Designing a minibinder for mouse Binder of sperm protein homolog 2

A phenylalanine on a strand of the target, mouse Binder of sperm protein homolog 2, meets both helices of a 63-residue starting minibinder. Around it lie loops bearing more aromatic rings and several acidic side chains.

Target sequence: ELISHLHPPEQEISTDSCVFPFVYADGFHYSCISLHSDYDWCSLDFQFQGRWRYCTAQDPPKCIFPFQFKQKLIKKCTKEGYILNRSWCSLTENYNQDGKWKQCSPNNF

Starting binder: QPPRPRTKAEILRLMYEAVRYLKRKGASRERRRQTLQKMRDYFESQGASPDALAALERIIEAQ

This is the structural model for those sequences.
């Protein structure tokens, strides 16, 4: 594996804020994206130049907690029901109604 | 997460960076205006001041 600028071995803990919008792959992005990544991320510069971080439940689009999933009220990122065994959250109060969701960060927040 | 919206100066910097990028990519005048309008609407949704929005509108008109 020779590609390293979007897939570091571990998530950086950064005080830098995402820049929105940011430009990546000839597009303007107003929320976190997963282009060329297994997880949502954002640029730390207006034009992407290799500085990025993984997005969390508090990054746009934001998780809504608590949310309803099946017969449960879920209060944080959860791995329940996800075939890839990654954590996710709902983008609305009731996932059962609309199925709107996103993955949480690789560190499950 | 910042407790308040970006300042006018920060927003203008991003807007000018976008203009420079779009011109470098050869975007038409109409495409530039549409893209910059979307950015202006985004900053409005994030709480940008009326003074900042007026400055953005002038940049759009100047395209």
């Amino acid at each position: 594996e020779l590609i390293s600028h979007l897939h570091p071995p571990e998530q950086e803990i950064s005080t830098d804020s995402c820049v929105f919008p940011f430009v990546y792959a000839d597009g303007f992005h107003y929320s976190c994206i997963s282009l060329h990544s297994d997880y949502d991320w954002c640029s730390l510069d207006f034009q992407f130049q290799g500085r990025w971080r993984y997005c969390t439940a508090q990054d746009p689009p934001k998780c809504i907690f608590p949310f309803q999933f099946k017969q449960k009220l879920i209060k944080k990122c959860t791995k329940e029901g996800y075939i890839l065994n990654r954590s996710w959250c709902s983008l609305t109060e009731n996932y059962n109604q609309d199925g709107k969701w996103k993955q949480c960060s690789p560190n499950n927040f | 997460q910042p407790p308040r919206p970006r300042t006018k100066a920060e927003i203008l910097r991003l807007m000018y960076e976008a203009v420079r990028y779009l011109k470098r990519k050869g975007a038409s005048r109409e495409r530039r205006r549409q893209t910059l309008q979307k950015m202006r609407d985004y900053f409005e949704s994030q709480g940008a001041s009326p003074d900042a929005l007026a400055a953005l509108e002038r940049i759009i008109e100047a395209q």

All structures and outcomes here are computed predictions, untested by experiment. Each step makes replacements in the incumbent, the best binder so far.

1. Q: In the binder, Tyr21 on helix 1 touches target Val23, Phe28 and Gln47 and hydrogen-bonds to Asp26. Loop residue Ala27 has no steady partner, and Lys38 on helix 2 meets target Tyr30. Is Tyr21Phe/Ala27Lys/Lys38Leu predicted to outperform the incumbent? A: No, it underperforms. Phe21 keeps the packing but lacks the hydroxyl for the hydrogen bond, and Leu38 only grazes target Tyr30. Either loss could matter.

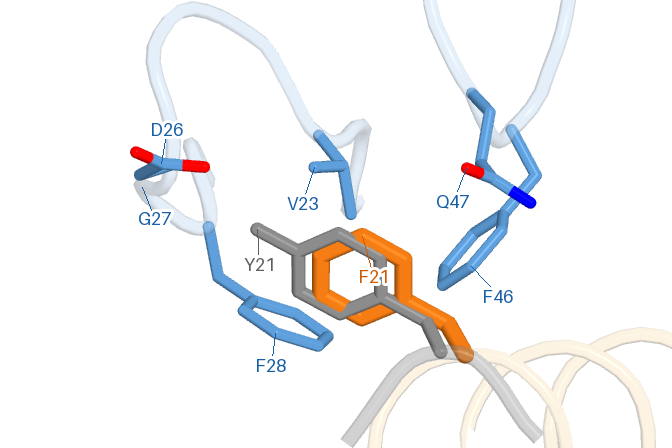
Binder Tyr21Phe near target Val23, Asp26, Phe28 and Gln47, with the old side chain gray, the new one orange and target residues blue. Each close-up shows one of several predicted models, with close polar atoms joined by dashes; the text follows the consensus of the predictions, so the two can differ.

2. Q: Glu17 on helix 1 rests against target Phe46. Would you expect Glu17Phe to help engagement? A: No, predicted engagement seems unaffected, so the incumbent stays. The ring keeps that contact and reaches target Ile13, without evident benefit.

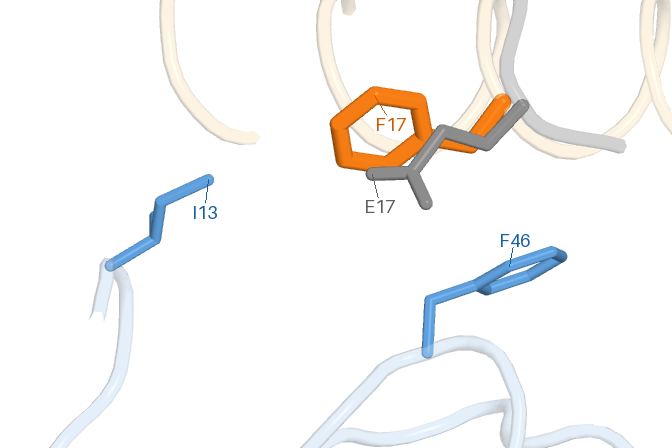
Binder Glu17Phe with target Ile13 and Phe46.

3. Q: Would Tyr21His, replacing the ring bonded to target Asp26, tighten or loosen the modelled grip? A: Loosen it. Histidine still meets target Val23 and Phe28 but loses Gln47 and Asp26, suggesting that tyrosine's reach and hydroxyl are useful here.

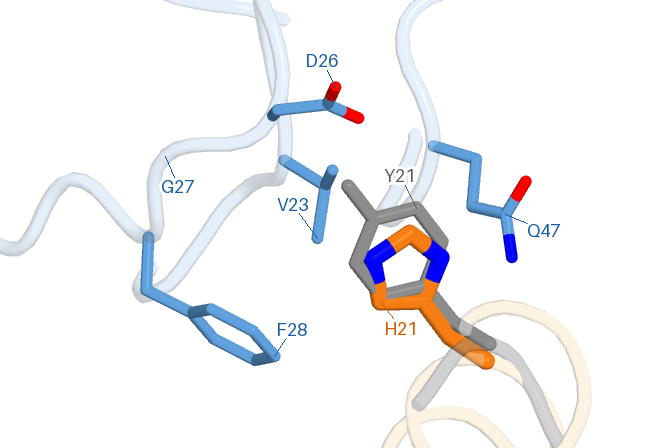
Binder Tyr21His with target Val23, Asp26, Phe28 and Gln47.

4. Q: Ala18 on helix 1 sits against target Phe28 and Phe46, while binder Tyr21 and Lys38 have their starting contacts. Where does Ala18Ile/Tyr21Phe/Lys38Glu land relative to the incumbent? A: Far below it, and the prediction cannot place the binder reliably. Branched isoleucine may crowd the target's rings, but no single replacement can be blamed.

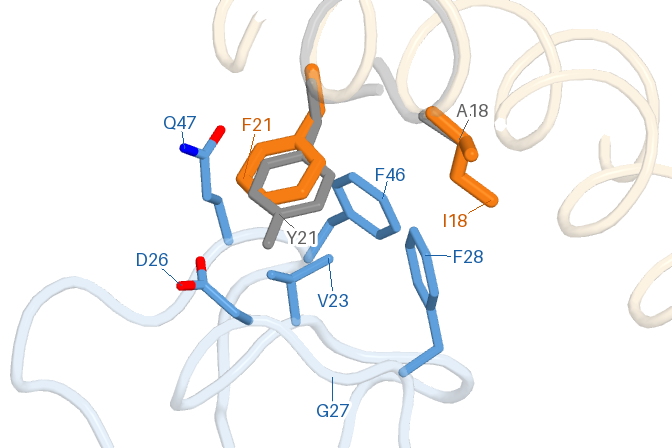
Binder Tyr21Phe and Ala18Ile with target Val23, Asp26, Phe28 and Phe46.

5. Q: Arg6, in the binder's N-terminal loop, skims target Cys18, Val19 and Phe20. Is Arg6Tyr predicted to outperform the incumbent? A: Yes, and it is carried forward. Tyr6 hydrogen-bonds to the backbone of target Phe20, which plausibly anchors the loop.

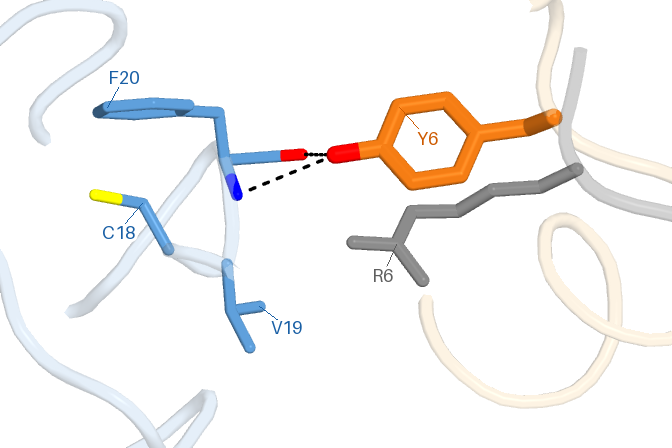
Binder Arg6Tyr with target Cys18, Val19 and Phe20.

6. Q: Leu14 on helix 1 touches target Phe46, binder Tyr21 bonds to target Asp26, and Tyr42 on helix 2 covers target Phe20, Pro21 and Tyr30. Would skipping Leu14His/Tyr21Phe/Tyr42Phe mean missing a better binder? A: No, predicted binding declines sharply. His14 meets target Val19 instead, and Phe21 loses target Asp26 and Gln47. Phe42 keeps its partners, so suspicion falls more on the other two.

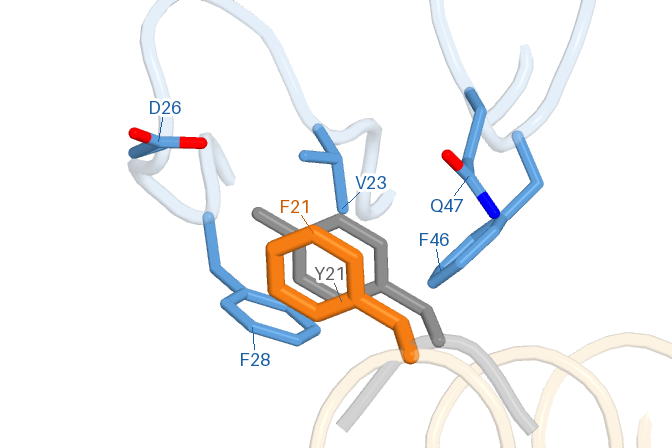
Binder Tyr21Phe with target Val23, Asp26, Phe28 and Gln47.

7. Q: Lys38 lies against target Tyr30. Would you expect Lys38Tyr to help engagement? A: Yes, it is predicted to help, and it joins the incumbent. Tyr38 spans target Phe20, Pro21 and Tyr30 and hydrogen-bonds to the Tyr30 backbone; a broad ring probably suits this ring-lined patch better than a flexible cation. The binder shifts, bringing its Pro3 and Arg4 onto the target while giving up contacts that include the bond gained in step 5.

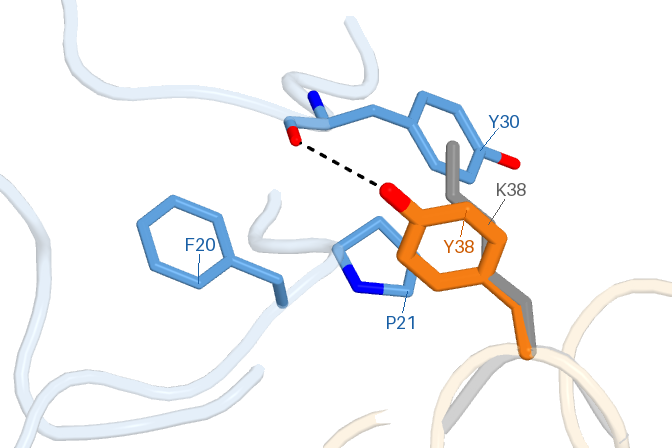
Binder Lys38Tyr with target Phe20, Pro21 and Tyr30, the old binder overlaid on the new pose.

8. Q: Loop residue Arg4 now forms a salt bridge with target Asp16 and uses its backbone to hydrogen-bond to target Thr15 and Ser17. Would Arg4Lys tighten or loosen the modelled grip? A: Loosen it greatly. Lys4 finds no lasting partner, binder Pro3 loses its hold, and the pose shifts, restoring some older contacts. Charge alone seems insufficient; arginine's longer reach and forked tip may secure the loop.

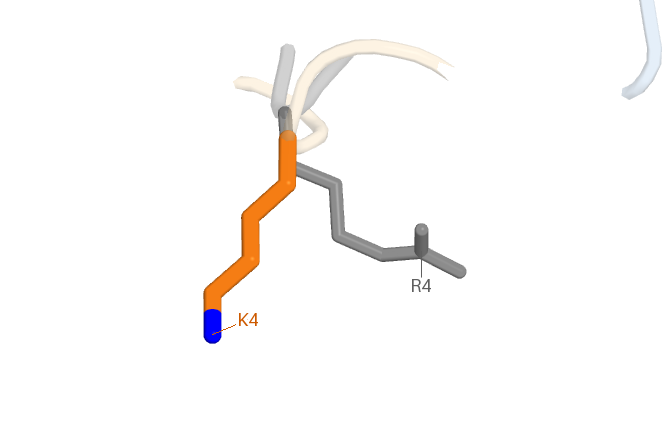
Binder Arg4Lys, the old binder overlaid on the new pose.

9. Q: Tyr6 now bonds to the backbone of target Ser17 and Cys18, binder Leu14 touches target Val19 and Asp45, and Thr35 on helix 2 meets target Pro21. Where does Tyr6Arg/Leu14Gln/Thr35Val land? A: Above the incumbent in the prediction, so all three are carried forward. Arg6 lies along target Asp16 and bonds to the backbone of Ser17 and Leu44. Gln14 keeps leucine's contacts and adds hydrogen bonds to target Asp45 and the Phe46 backbone, while Val35 adds target Phe28. An amide beside an acid and a nonpolar group beside a ring both seem better matches, though this step cannot apportion credit.

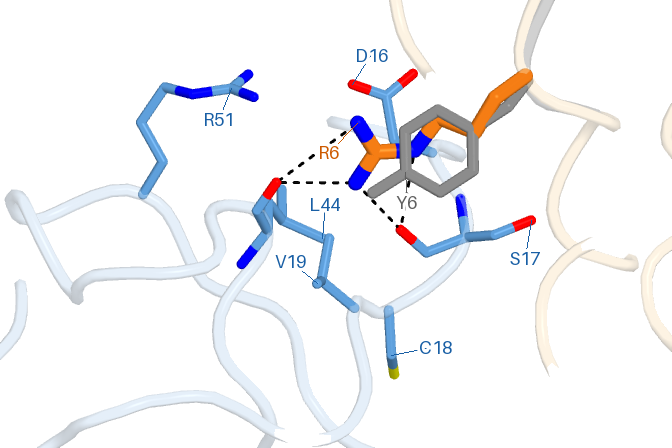
Binder Tyr6Arg with target Asp16, Ser17, Leu44 and Arg51.

10. Q: In the binder's loop, Pro2 has no steady contact and Pro5 brushes target Ser17. Tyr42 now rests on target Cys18, Phe20 and Pro60. Does predicted binding get better or worse with Pro2Ser/Pro5Gln/Tyr42Leu? A: Most likely neither, and the incumbent stays. Ser2 and Gln5 hold nothing, while Leu42 settles on target Val19 and Phe20, apparently an adequate hydrophobic substitute.

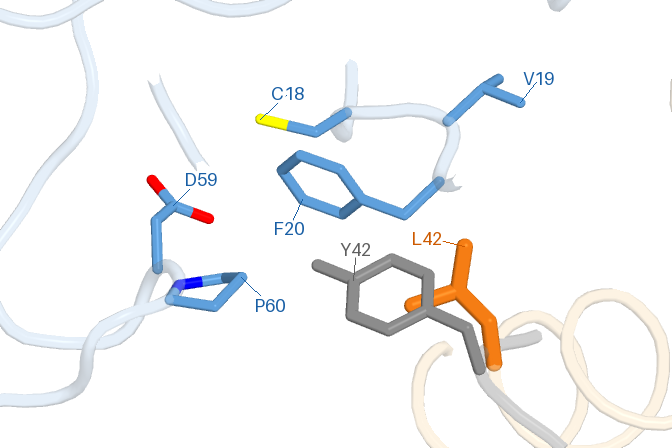
Binder Tyr42Leu with target Cys18, Val19, Phe20 and Pro60.

11. Q: Arg6 contacts target Asp16, Ser17 and Leu44, close to the like-charged Arg51. Is Arg6Tyr predicted to outperform this incumbent? A: No, performance is on par, and arginine stays. Tyr6 touches target Ser17 and bonds to the Cys18 backbone. The gain in step 9 therefore probably comes from binder Gln14, Val35 or both, and tyrosine's earlier advantage seems to depend on its surroundings.

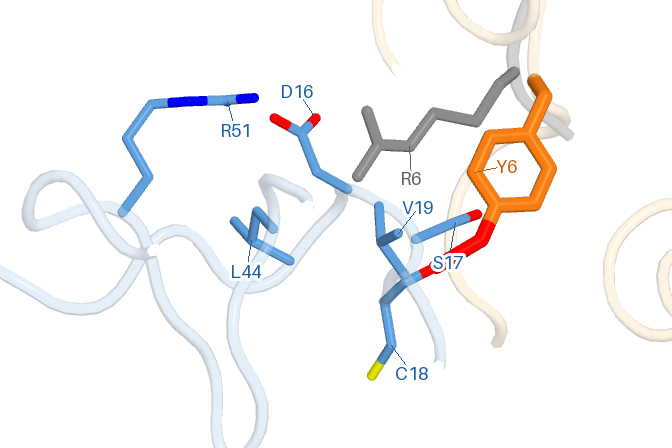
Binder Arg6Tyr with target Asp16, Ser17, Cys18 and Arg51.

12. Q: Arg4 holds target Thr15, Asp16 and Ser17. Would leaving out Arg4Tyr mean missing a better binder? A: No, predicted binding declines slightly. The salt bridge goes, as do binder Pro3's contacts with target Ser17 and Arg53. Tyr4 leans on target Thr15 and hydrogen-bonds to it, which may explain why it costs less than lysine.

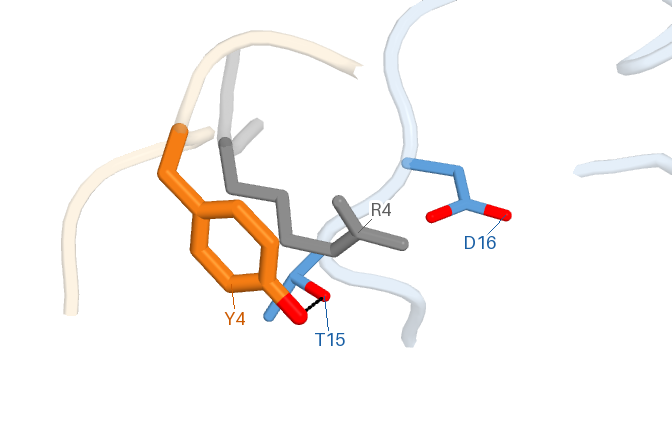
Binder Arg4Tyr with target Thr15 and Asp16.

13. Q: Terminal Gln1 grazes target Phe109, binder Arg6 lies along target Asp16 and Ser17, and binder Tyr38 covers target Phe20, Pro21 and Tyr30. Is Gln1Phe/Arg6Trp/Tyr38Asp predicted to outperform the incumbent? A: No, it falls far short. The pose shifts, with Phe1 on target Gln58, Trp6 on target Phe20, and Asp38 scarcely reaching target Tyr30. A short acid facing the aromatic patch is a likely cause, though it is not tested alone.

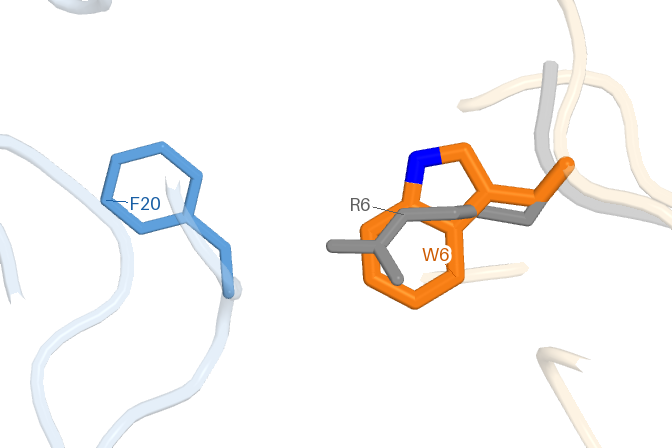
Binder Arg6Trp with target Phe20, the old binder overlaid on the new pose.

14. Q: Gln14 bonds to target Asp45 and Phe46. On helix 2, Arg31 skims target Phe28 and Tyr30, and Gln46 skims target Ser17. Would you expect Gln14Leu/Arg31Glu/Gln46Arg to help engagement? A: No, it is predicted to hinder it. Leu14 keeps the packing without the hydrogen bonds, Glu31 has no steady partner, and Arg46 bonds to the backbone of target Gln58. This fits a role for glutamine's amide without proving it.

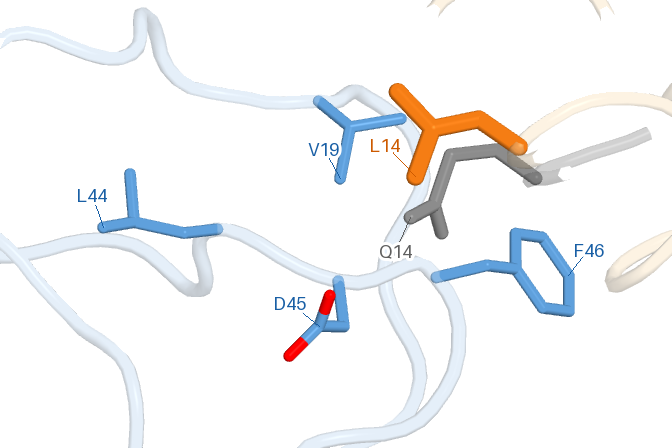
Binder Gln14Leu with target Val19, Asp45 and Phe46.

15. Q: Arg6 bonds to target Ser17 and Leu44, Arg24 on helix 1 brushes target Gln47, and binder Val35 meets target Pro21 and Phe28. Would Arg6Asn/Arg24Thr/Val35Leu tighten or loosen the modelled grip? A: Loosen it. Asn6 hardly reaches the target and Thr24 makes no lasting contact, although Leu35 adds target Phe46. Asparagine may be too short for the backbone bonds that both arginine and tyrosine make.

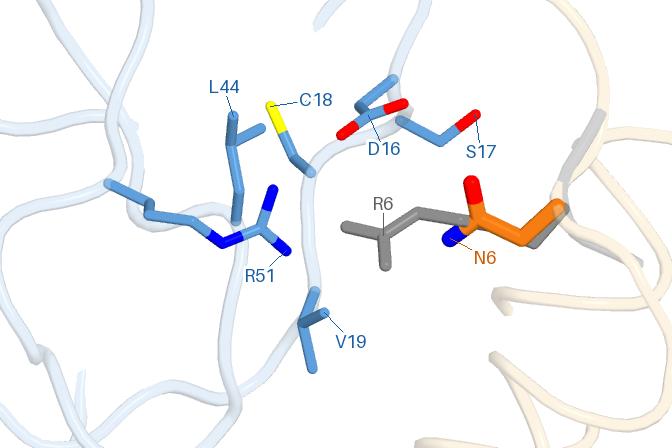
Binder Arg6Asn with target Asp16, Ser17 and Leu44.

16. Q: Binder Arg6 and Gln14 both hydrogen-bond to the target, and Tyr21 nestles among target Val23, Phe28, Phe46 and Gln47. Where does Arg6Thr/Gln14Leu/Tyr21Pro land? A: Far below the incumbent, with no trustworthy predicted placement. Proline removes the ring and probably distorts helix 1, and the other replacements may add to the damage.

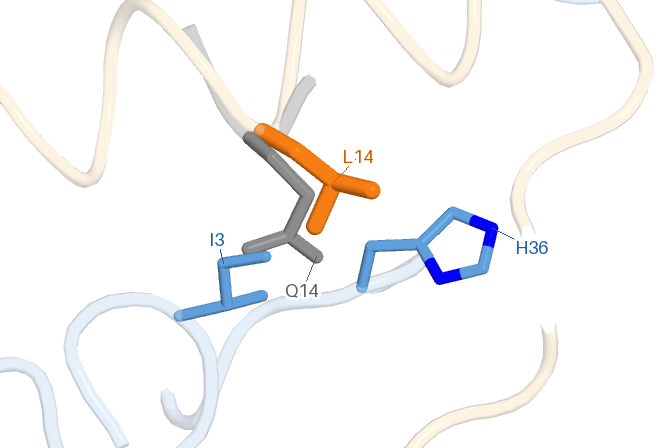
Binder Gln14Leu with target Ile3 and His36, the old binder overlaid on the new pose.

17. Q: Gln1 makes only glancing contact with target Phe109. Does predicted binding get better or worse with Gln1Phe alone? A: Most likely neither, so the incumbent stays. Phe1 finds no steady partner, suggesting that the loss in step 13 comes from the other replacements.

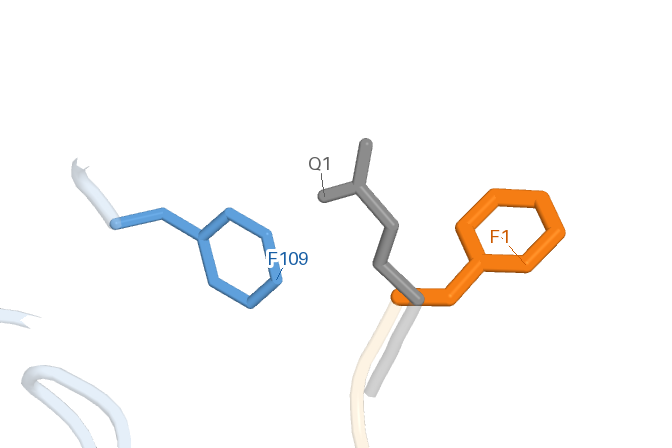
Binder Gln1Phe with target Phe109.

18. Q: Binder Gln1 and Arg31 lie at the fringe of the interface, and Tyr21 sits among target Val23, Phe28, Phe46 and Gln47. Would passing over Gln1Phe/Tyr21Phe/Arg31Trp mean missing a better binder? A: No, predicted binding declines. Phe21 keeps the same neighbours, Phe1 meets target Phe109 and Trp31 meets target Phe28. Binder Pro3 and Arg6 lose some packing, but the contacts do not clearly explain the decline.

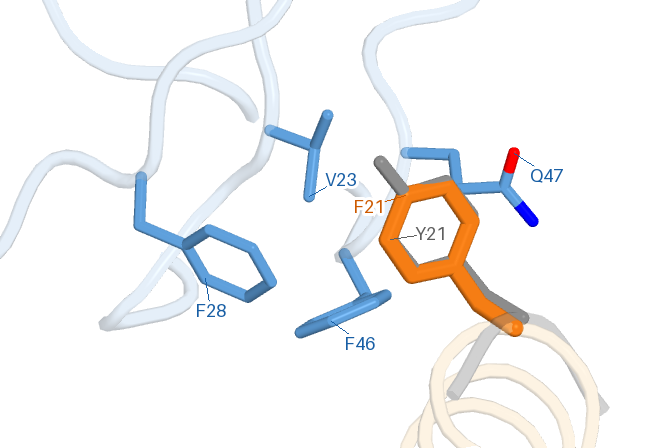
Binder Tyr21Phe with target Val23, Phe28, Phe46 and Gln47.

The best design overall comes from step 9. It carries Leu14Gln/Thr35Val/Lys38Tyr, with position 6 back at arginine, and is predicted to be far better than the start, with a confidently modelled interface.

Final binder: QPPRPRTKAEILRQMYEAVRYLKRKGASRERRRQVLQYMRDYFESQGASPDALAALERIIEAQ

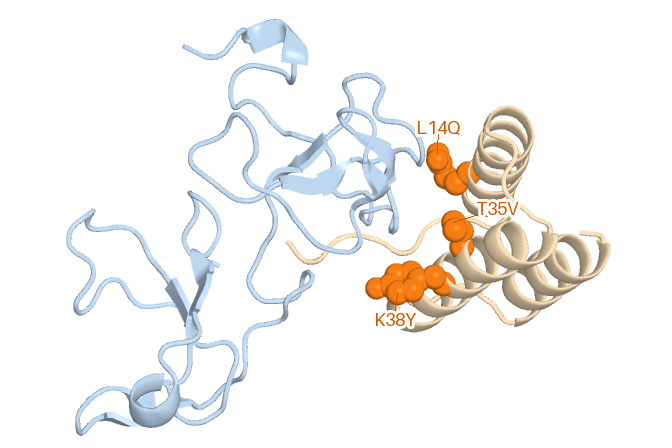
The final complex, with the target pale blue, the binder pale orange and side chains that differ from the start as orange spheres.

The predictions favor a binder that covers the target's rings with aromatic and nonpolar side chains. Binder Ala18, Tyr21, Leu22, Val35 and Met39 gather around target Phe28 and Phe46, and binder Tyr38, a gain on its own, covers target Phe20, Pro21 and Tyr30. Nearby, position 42 appears to accept tyrosine or leucine.

At the acidic edge, they favor long polar side chains: arginine at position 4 for target Asp16, probably glutamine at 14 for target Asp45, and arginine or tyrosine at 6 to reach the target's backbone. They disfavor lysine at 4 and histidine at 21, and every combination that removes Tyr21 also loses. Acids at 38 and extra bulk at 18 look risky, though they appear only alongside other replacements. Adding a phenylalanine at 1 or 17 brings no predicted gain.